The starting design is a 92-residue helical minibinder set against the phosphocarrier protein HPr from Eubacteriales.

Target sequence: MKYFDYTIQNPTGLHARPASNLIMTARTWQSEITLEKGEKTANPKSLMSVLALNVNQGDTIRITATGVDEEEAIAGMEEFVKKNL

Starting binder sequence: SLTVAEGIQIIPNGLYAFEESPEKYDEDKLKEKVVNKLFELVSDKDDRKEIKELISEWFDLGKESIKEGFDVDIMMKEMPAHERLKDILESN

The predicted pose of the binder on its target:
């Protein structure tokens, strides 16, 4: 299991378009990826589950990857959030 | 009263609750509740009609997503519907 924390920089937060792109990116690996904000958790299988986290600018999220390719997954997810969020 | 930010969040919150415990909810009653809450923010007749159409579309897509699992074609329909609702509410 690997994880990182990231504080959202994007003024519009994790809205529908970046949330969709995040889900697409997360699905390129075999590892199970989860998003957390506080006590809320989303498995990026549904756009609505990710949007229900209500992630806004300044919020800190944790992304966790668990699986055979978890190191590659976490590196790729960290690159994605730094570039897009 | 309902804020615009709360209005934007109503749909993902409602669908997530339905996805998490579908046996606890009557879909038609939940849709009606969501529509009535959004109408607290929107009085324009044409916007109200569009909101009803968006809500109906979202619940249908959400049910399909629960049943089928992840489907990129479903997500690509959900994304613009959510963005359109946001635009309507922010333009009030």
């Amino acid at each position: 299991m690997k994880y990182f924390d990231y504080t959202i920089q994007n003024p519009t937060g994790l809205h529908a378009r970046p949330a969709s792109n995040l889900i697409m990116t997360a699905r390129t690996w075999q590892s199970e990826i989860t998003l957390e904000k506080g006590e809320k958790t989303a498995n990026p299988k549904s756009l609505m589950s990710v949007l229900a986290l209500n992630v806004n600018q300044g919020d800190t999220i944790r992304i966790t990857a668990t699986g055979v390719d978890e190191e590659e997954a976490i590196a790729g997810m960290e690159e994605f959030v730094k570039k897009n969020l | 009263s309902l804020t615009v930010a709360e209005g934007i969040q109503i749909i993902p919150n409602g669908l997530y609750a339905f996805e998490e415990s579908p046996e606890k909810y009557d879909e038609d009653k939940l849709k009606e509740k969501v529509v009535n809450k959004l109408f607290e923010l929107v009085s324009d007749k044409d916007d109200r009609k569009e909101i009803k159409e968006l809500i109906s579309e979202w619940f249908d897509l959400g049910k399909e997503s629960i049943k089928e699992g992840f489907d990129v074609d479903i997500m690509m329909k959900e994304m613009p519907a959510h963005e359109r609702l946001k635009d309507i509410l922010e333009s009030n």

Every structure and every change in binding described here is a computational prediction, unconfirmed by measurement.

Helices 1 and 4 of the binder make most of the interface. On helix 1, Gln9 hydrogen-bonds to the backbone of target Leu51, and Glu19 to target Ser46. Between them, Pro12, Leu15 and Tyr16 cover the target's Met48, Ser49, Leu51 and Ala52, while Trp58 reaches Met48 from binder helix 3. The binder's loop residue Phe70 and helix 4, including Met75, Met79, His82 and Glu83, lie along the target helix that runs through Ala16 to Arg27. Each round mutates the incumbent, meaning the best design so far.

Round 1. Should E83R be made, recognition of the target is predicted to deteriorate. Binder Glu83 forms a salt bridge with target Arg17, and with arginine in its place no reliable bound arrangement emerges. The likely cause is that an attractive pair has become two neighbouring positive charges. Glu83 stays.

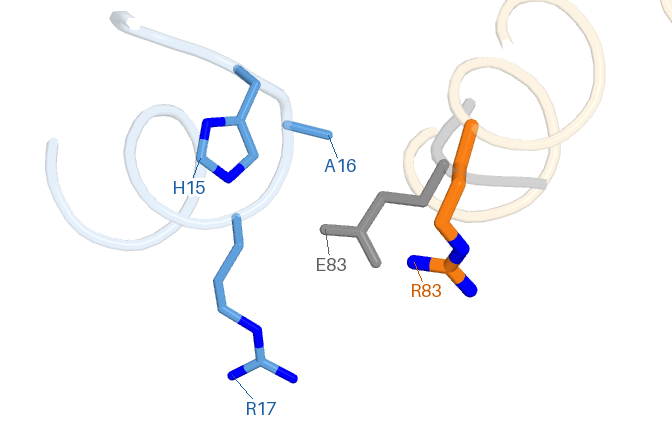
E83R beside target His15, Ala16 and Arg17, with the old side chain gray, the new one orange and the target's residues blue. Dashes in these pictures mark polar contacts in a single prediction; the description keeps to bonds found in a majority of the models.

Round 2 sets Y16R against the incumbent, and the two are predicted to bind about the same. Binder Tyr16 rests on target Ser49 and Ala52. Arginine keeps the Ala52 contact and hydrogen-bonds to the backbone of target Thr41. Elsewhere, binder Met79 gains contact with target Ser20, while binder Glu19 loses its hydrogen bond. Gains and losses appear to cancel, and the mutation is not kept.

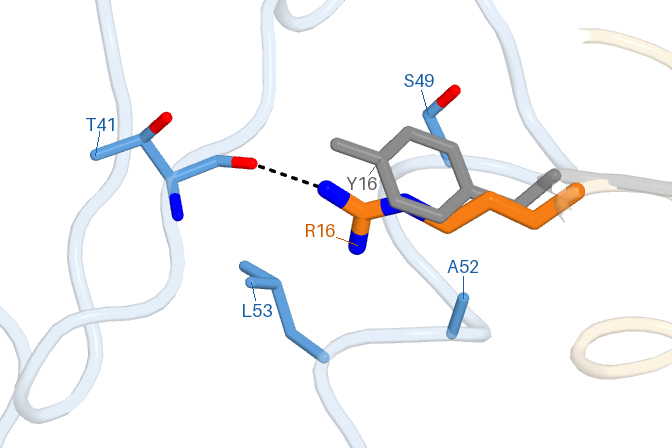
Y16R with target Thr41, Ser49, Ala52 and Leu53.

Round 3 evaluates M75I, and the result is a looser predicted binder than the incumbent. Binder Met75 nestles among target Ser20, Ile23, Met24 and Leu47, whereas the variant cannot be placed with confidence. Isoleucine is also hydrophobic, but it is shorter and branches near the backbone, so it probably cannot follow methionine's path into this patch.

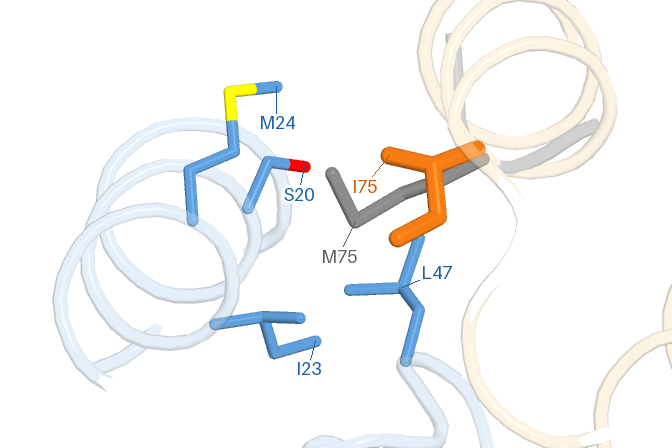
M75I among target Ser20, Ile23, Met24 and Leu47.

Round 4 brings F70W, and the computed consequence is weakened binding. From its loop, binder Phe70 lies against target Ile23 and Arg27. The tryptophan variant has no dependable pose, so the idea that its double ring is too bulky here remains an inference.

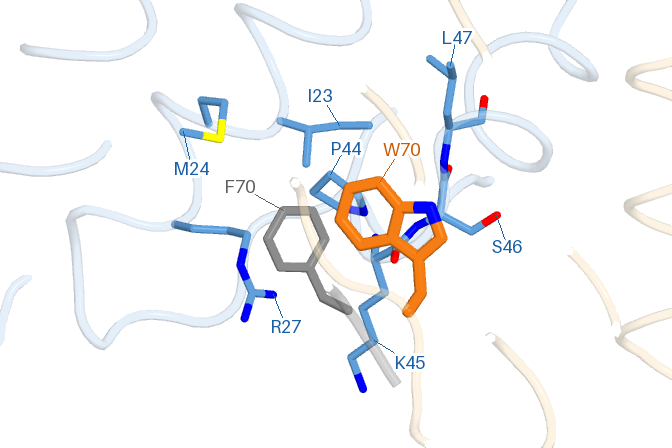
F70W, laid onto the earlier design's pose, near target Ile23, Met24, Arg27 and Lys45.

Round 5. Against the target, the form carrying Y16A and P80R is predicted to perform better than the incumbent. Binder Ala16 only grazes target Met48, Ser49 and Ala52, and binder Trp58 comes away from Met48. Position 80, on helix 4, has no lasting target contact as either proline or arginine. Removing a proline may steady that helix, and alanine may let helix 1 settle more comfortably, but neither mutation can be credited alone. Both are carried forward.

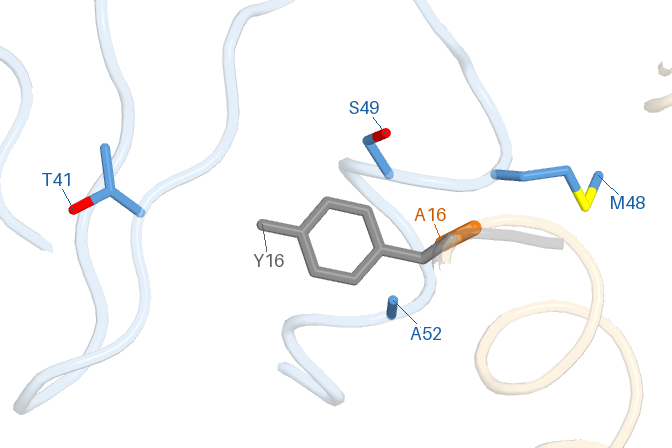
Y16A with target Thr41, Met48, Ser49 and Ala52.

Round 6. The F70D change seems to hurt predicted binding. Aspartate makes a salt bridge with target Arg27 and touches target Lys45, but gives up the ring's contact with target Ile23. An exposed charge pair competes with water, and this one probably does not repay the lost hydrophobic packing.

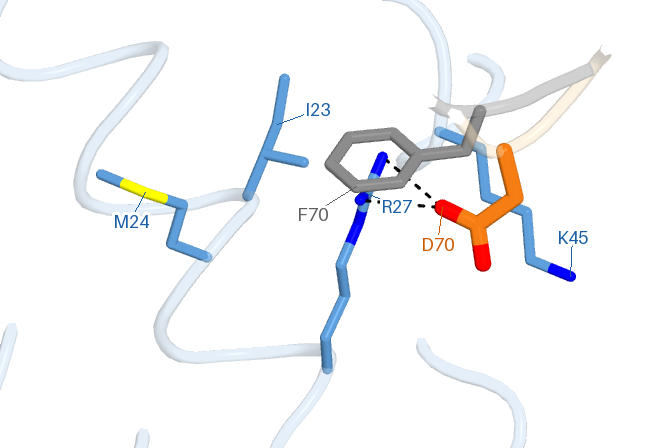
F70D beside target Ile23, Met24, Arg27 and Lys45.

Round 7. Should L15Y be made, recognition is expected to worsen. Like leucine, tyrosine sits against target Met48, and binder Trp58 returns to that residue too. However, the hydrogen bond from binder Glu19 to target Ser46 disappears, perhaps because the larger ring nudges helix 1 out of position. Leu15 stays.

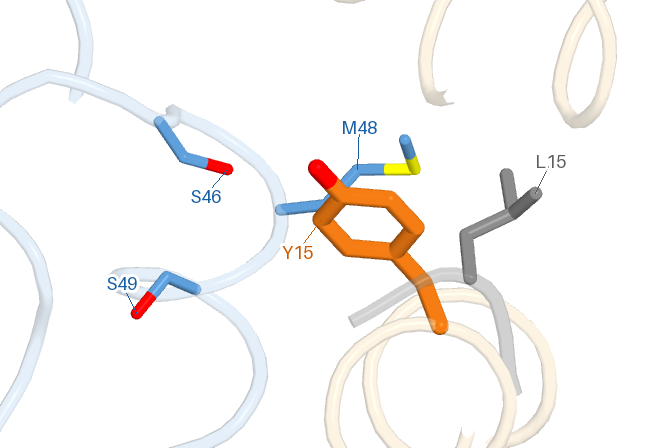
L15Y with target Ser46, Met48 and Ser49.

Round 8 compares M79N with the incumbent, and the variant is modelled as binding more weakly. Binder Met79 spreads across target Ala16, Arg17 and Ser20. Asparagine retains Ala16 and hydrogen-bonds to Ser20, but no longer reaches Arg17. The binder also loses the Glu83 salt bridge and the contact of His82 with target Ala16, suggesting that the long nonpolar side chain helps seat its helix 4 neighbours.

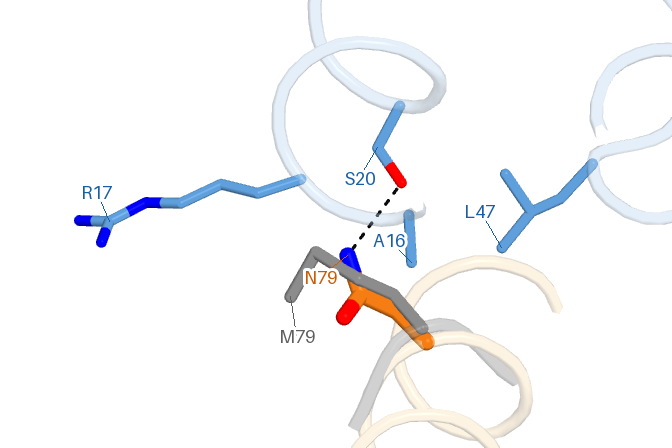
M79N near target Ala16, Arg17, Ser20 and Leu47.

Round 9. It is M75Y that is being evaluated, and the resulting binder is predicted to be far looser than the incumbent. No convincing complex emerges to replace methionine's fit among target Ser20, Ile23, Met24 and Leu47. A rigid ring with a polar tip is plausibly too much for this space. Taken with isoleucine, it suggests that shape matters here as well as hydrophobicity.

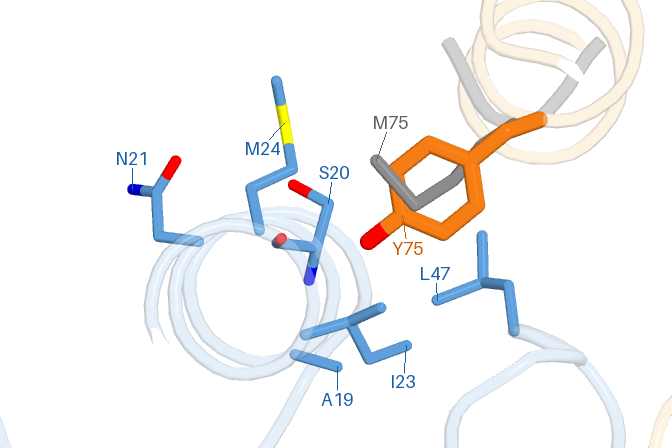
M75Y among target Ser20, Ile23, Met24, Leu47 and their neighbours.

Round 10 pairs P12W with M75V, and the predicted consequence is greatly weakened binding. In the incumbent, Pro12 lies against target Leu51 and Ala52 and Met75 occupies its usual patch, while the variant's placement is uncertain. Tryptophan may crowd the first site and valine may underfill the second, but their shares of the damage cannot be separated.

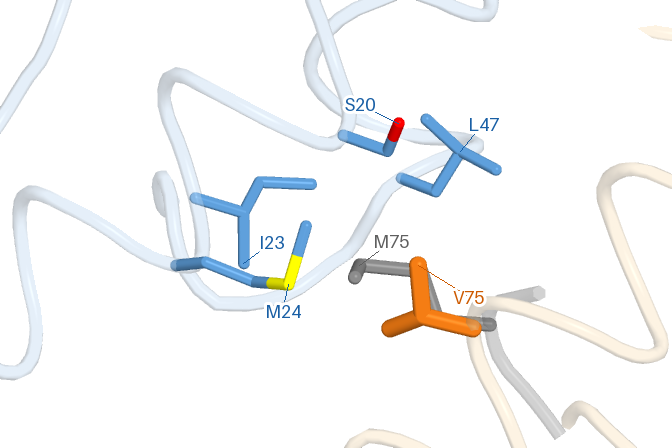
M75V with target Ser20, Ile23, Met24 and Leu47.

Round 11. The Q9E form is computed to perform far worse than the incumbent. Binder Gln9 hydrogen-bonds to the backbone of target Leu51 and leans on target Asn54. Glutamate stays beside Asn54 and hydrogen-bonds to it, but the backbone bond is gone. An amide can donate a hydrogen to a backbone carbonyl and a charged carboxylate cannot, which may explain why so similar a shape costs so much.

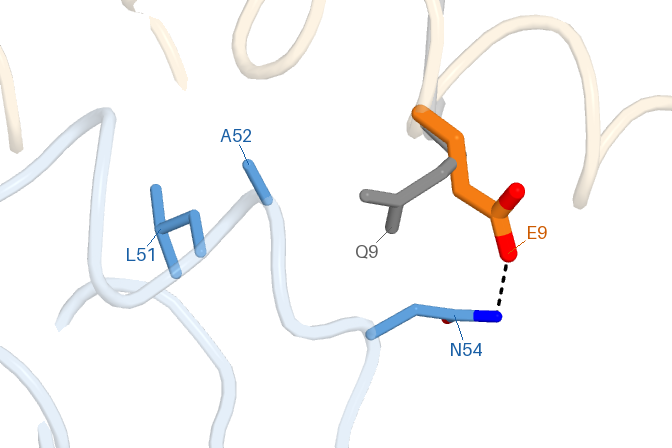
Q9E beside target Leu51, Ala52 and Asn54.

Round 12. The G62V change seems to help predicted binding. Gly62, on binder helix 3, makes no consistent contact with HPr. Valine just brushes target Met48, and binder Trp58 regains its packing there. So light a touch hardly explains the gain; valine may instead stiffen the helix or fill space within the binder. G62V joins the incumbent.

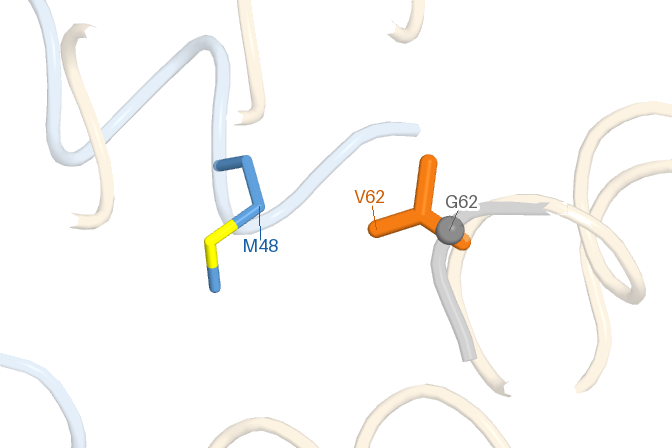
G62V near target Met48.

Round 13. Should W58L be made, recognition of the target is predicted to improve greatly. Binder Trp58 presses against target Met48, whereas leucine only skims it, so the contacts alone do not account for the result. One possibility is that the smaller side chain relieves crowding around Met48 and the binder's Val62. The mutation is carried forward.

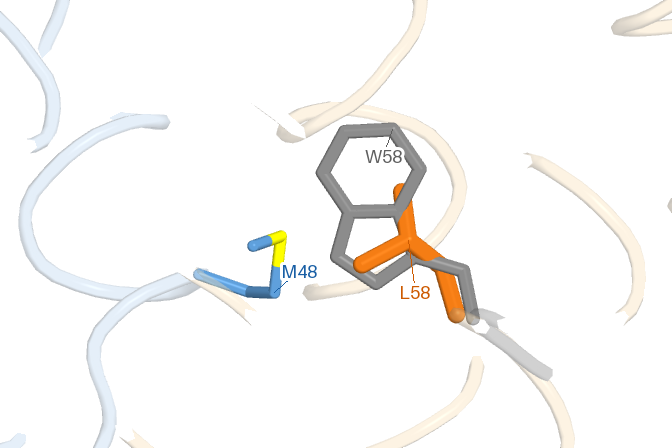
W58L beside target Met48.

Round 14 puts E78K up against the incumbent, and their predicted binding is about equal. Binder Glu78, on helix 4, has only glancing contact with target Leu47 and Met48, and the same holds for lysine. With no charged partner among those residues, the reversal apparently matters little. The incumbent keeps Glu78.

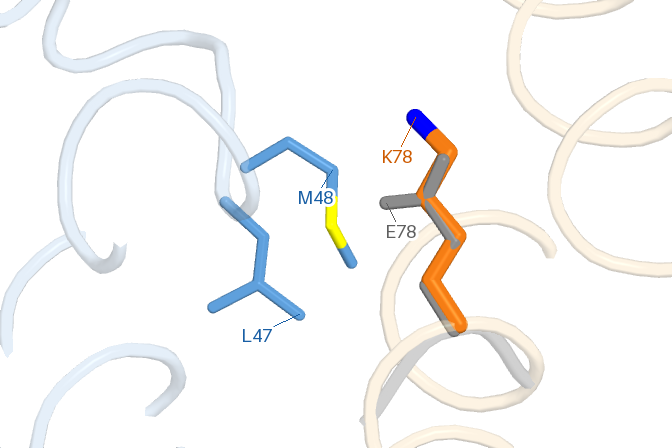
E78K with target Leu47 and Met48.

Round 15 evaluates L58F together with F70H, and the result is a looser predicted binder than the incumbent. Binder Phe58 restores fuller contact with target Met48. Binder Phe70 covers target Ile23, Arg27 and Lys45; histidine touches Lys45 and Ser46 and makes a backbone hydrogen bond to Arg27, but leaves Ile23. Binder Val72 also picks up Arg27. Renewed bulk at position 58 and the loss of Ile23 both echo earlier rounds, and either could be responsible.

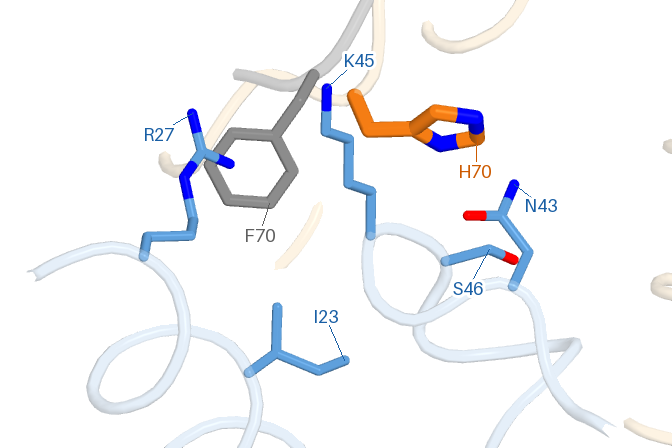
F70H among target Ile23, Arg27, Asn43, Lys45 and Ser46.

Round 16 combines P12V and E19G, and the computed consequence is weakened binding. Valine keeps proline's contact with target Leu51 and adds Ala52, while glycine gives up the hydrogen bond to target Ser46. Binder Gln9 shifts its bond from the backbone of Leu51 to that of Ala52. Binder Met79 and Glu83 also lose packing against target Ser20 and Arg17, respectively. The binder seems to sit a little differently, though neither mutation is tested alone.

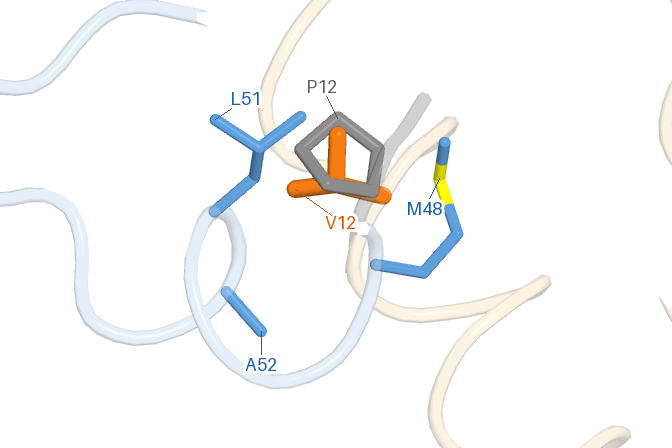
P12V with target Met48, Leu51 and Ala52.

The best design of the series is the round 13 variant, which carries Y16A, W58L, G62V and P80R. It is predicted to bind far better than the start, and its interface is modelled with confidence.

Final binder sequence: SLTVAEGIQIIPNGLAAFEESPEKYDEDKLKEKVVNKLFELVSDKDDRKEIKELISELFDLVKESIKEGFDVDIMMKEMRAHERLKDILESN

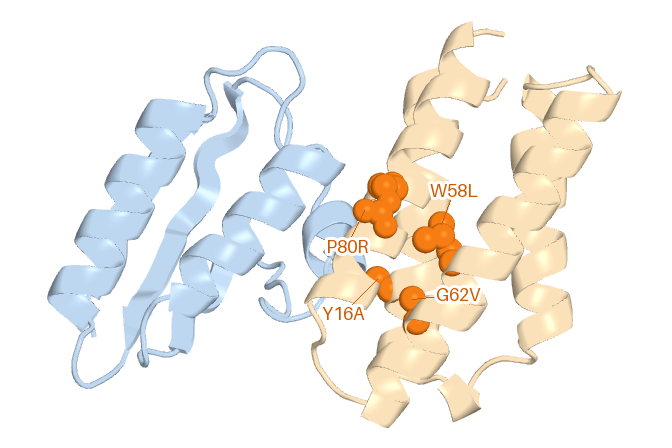
The whole final complex, with the target pale blue, the binder pale orange and the side chains that differ from the start as orange spheres.

Against HPr, the predictions favor a closely fitted hydrophobic centre with a few specific polar contacts around it. At binder positions 75 and 79 they favor long, flexible methionines, covering the target helix from Ala16 to Met24 along with Leu47. At position 70 they favor phenylalanine, which keeps hold of target Ile23. The polar anchors are binder Gln9, bonded to the backbone of target Leu51, and binder Glu83, paired with target Arg17. The bond from binder Glu19 to target Ser46 is less clearly needed.

Around target Met48, the predictions lean toward modest nonpolar side chains on the binder: leucine at 15 and 58, and valine at 62. Binder Ala16 and Arg80 are supported only as a pair, and position 78 tolerates either charge. The things to avoid are branched or aromatic residues at 75, a short polar residue at 79, large rings at 15 or 58, tryptophan or aspartate at 70, an acid at 9 and a positive charge at 83.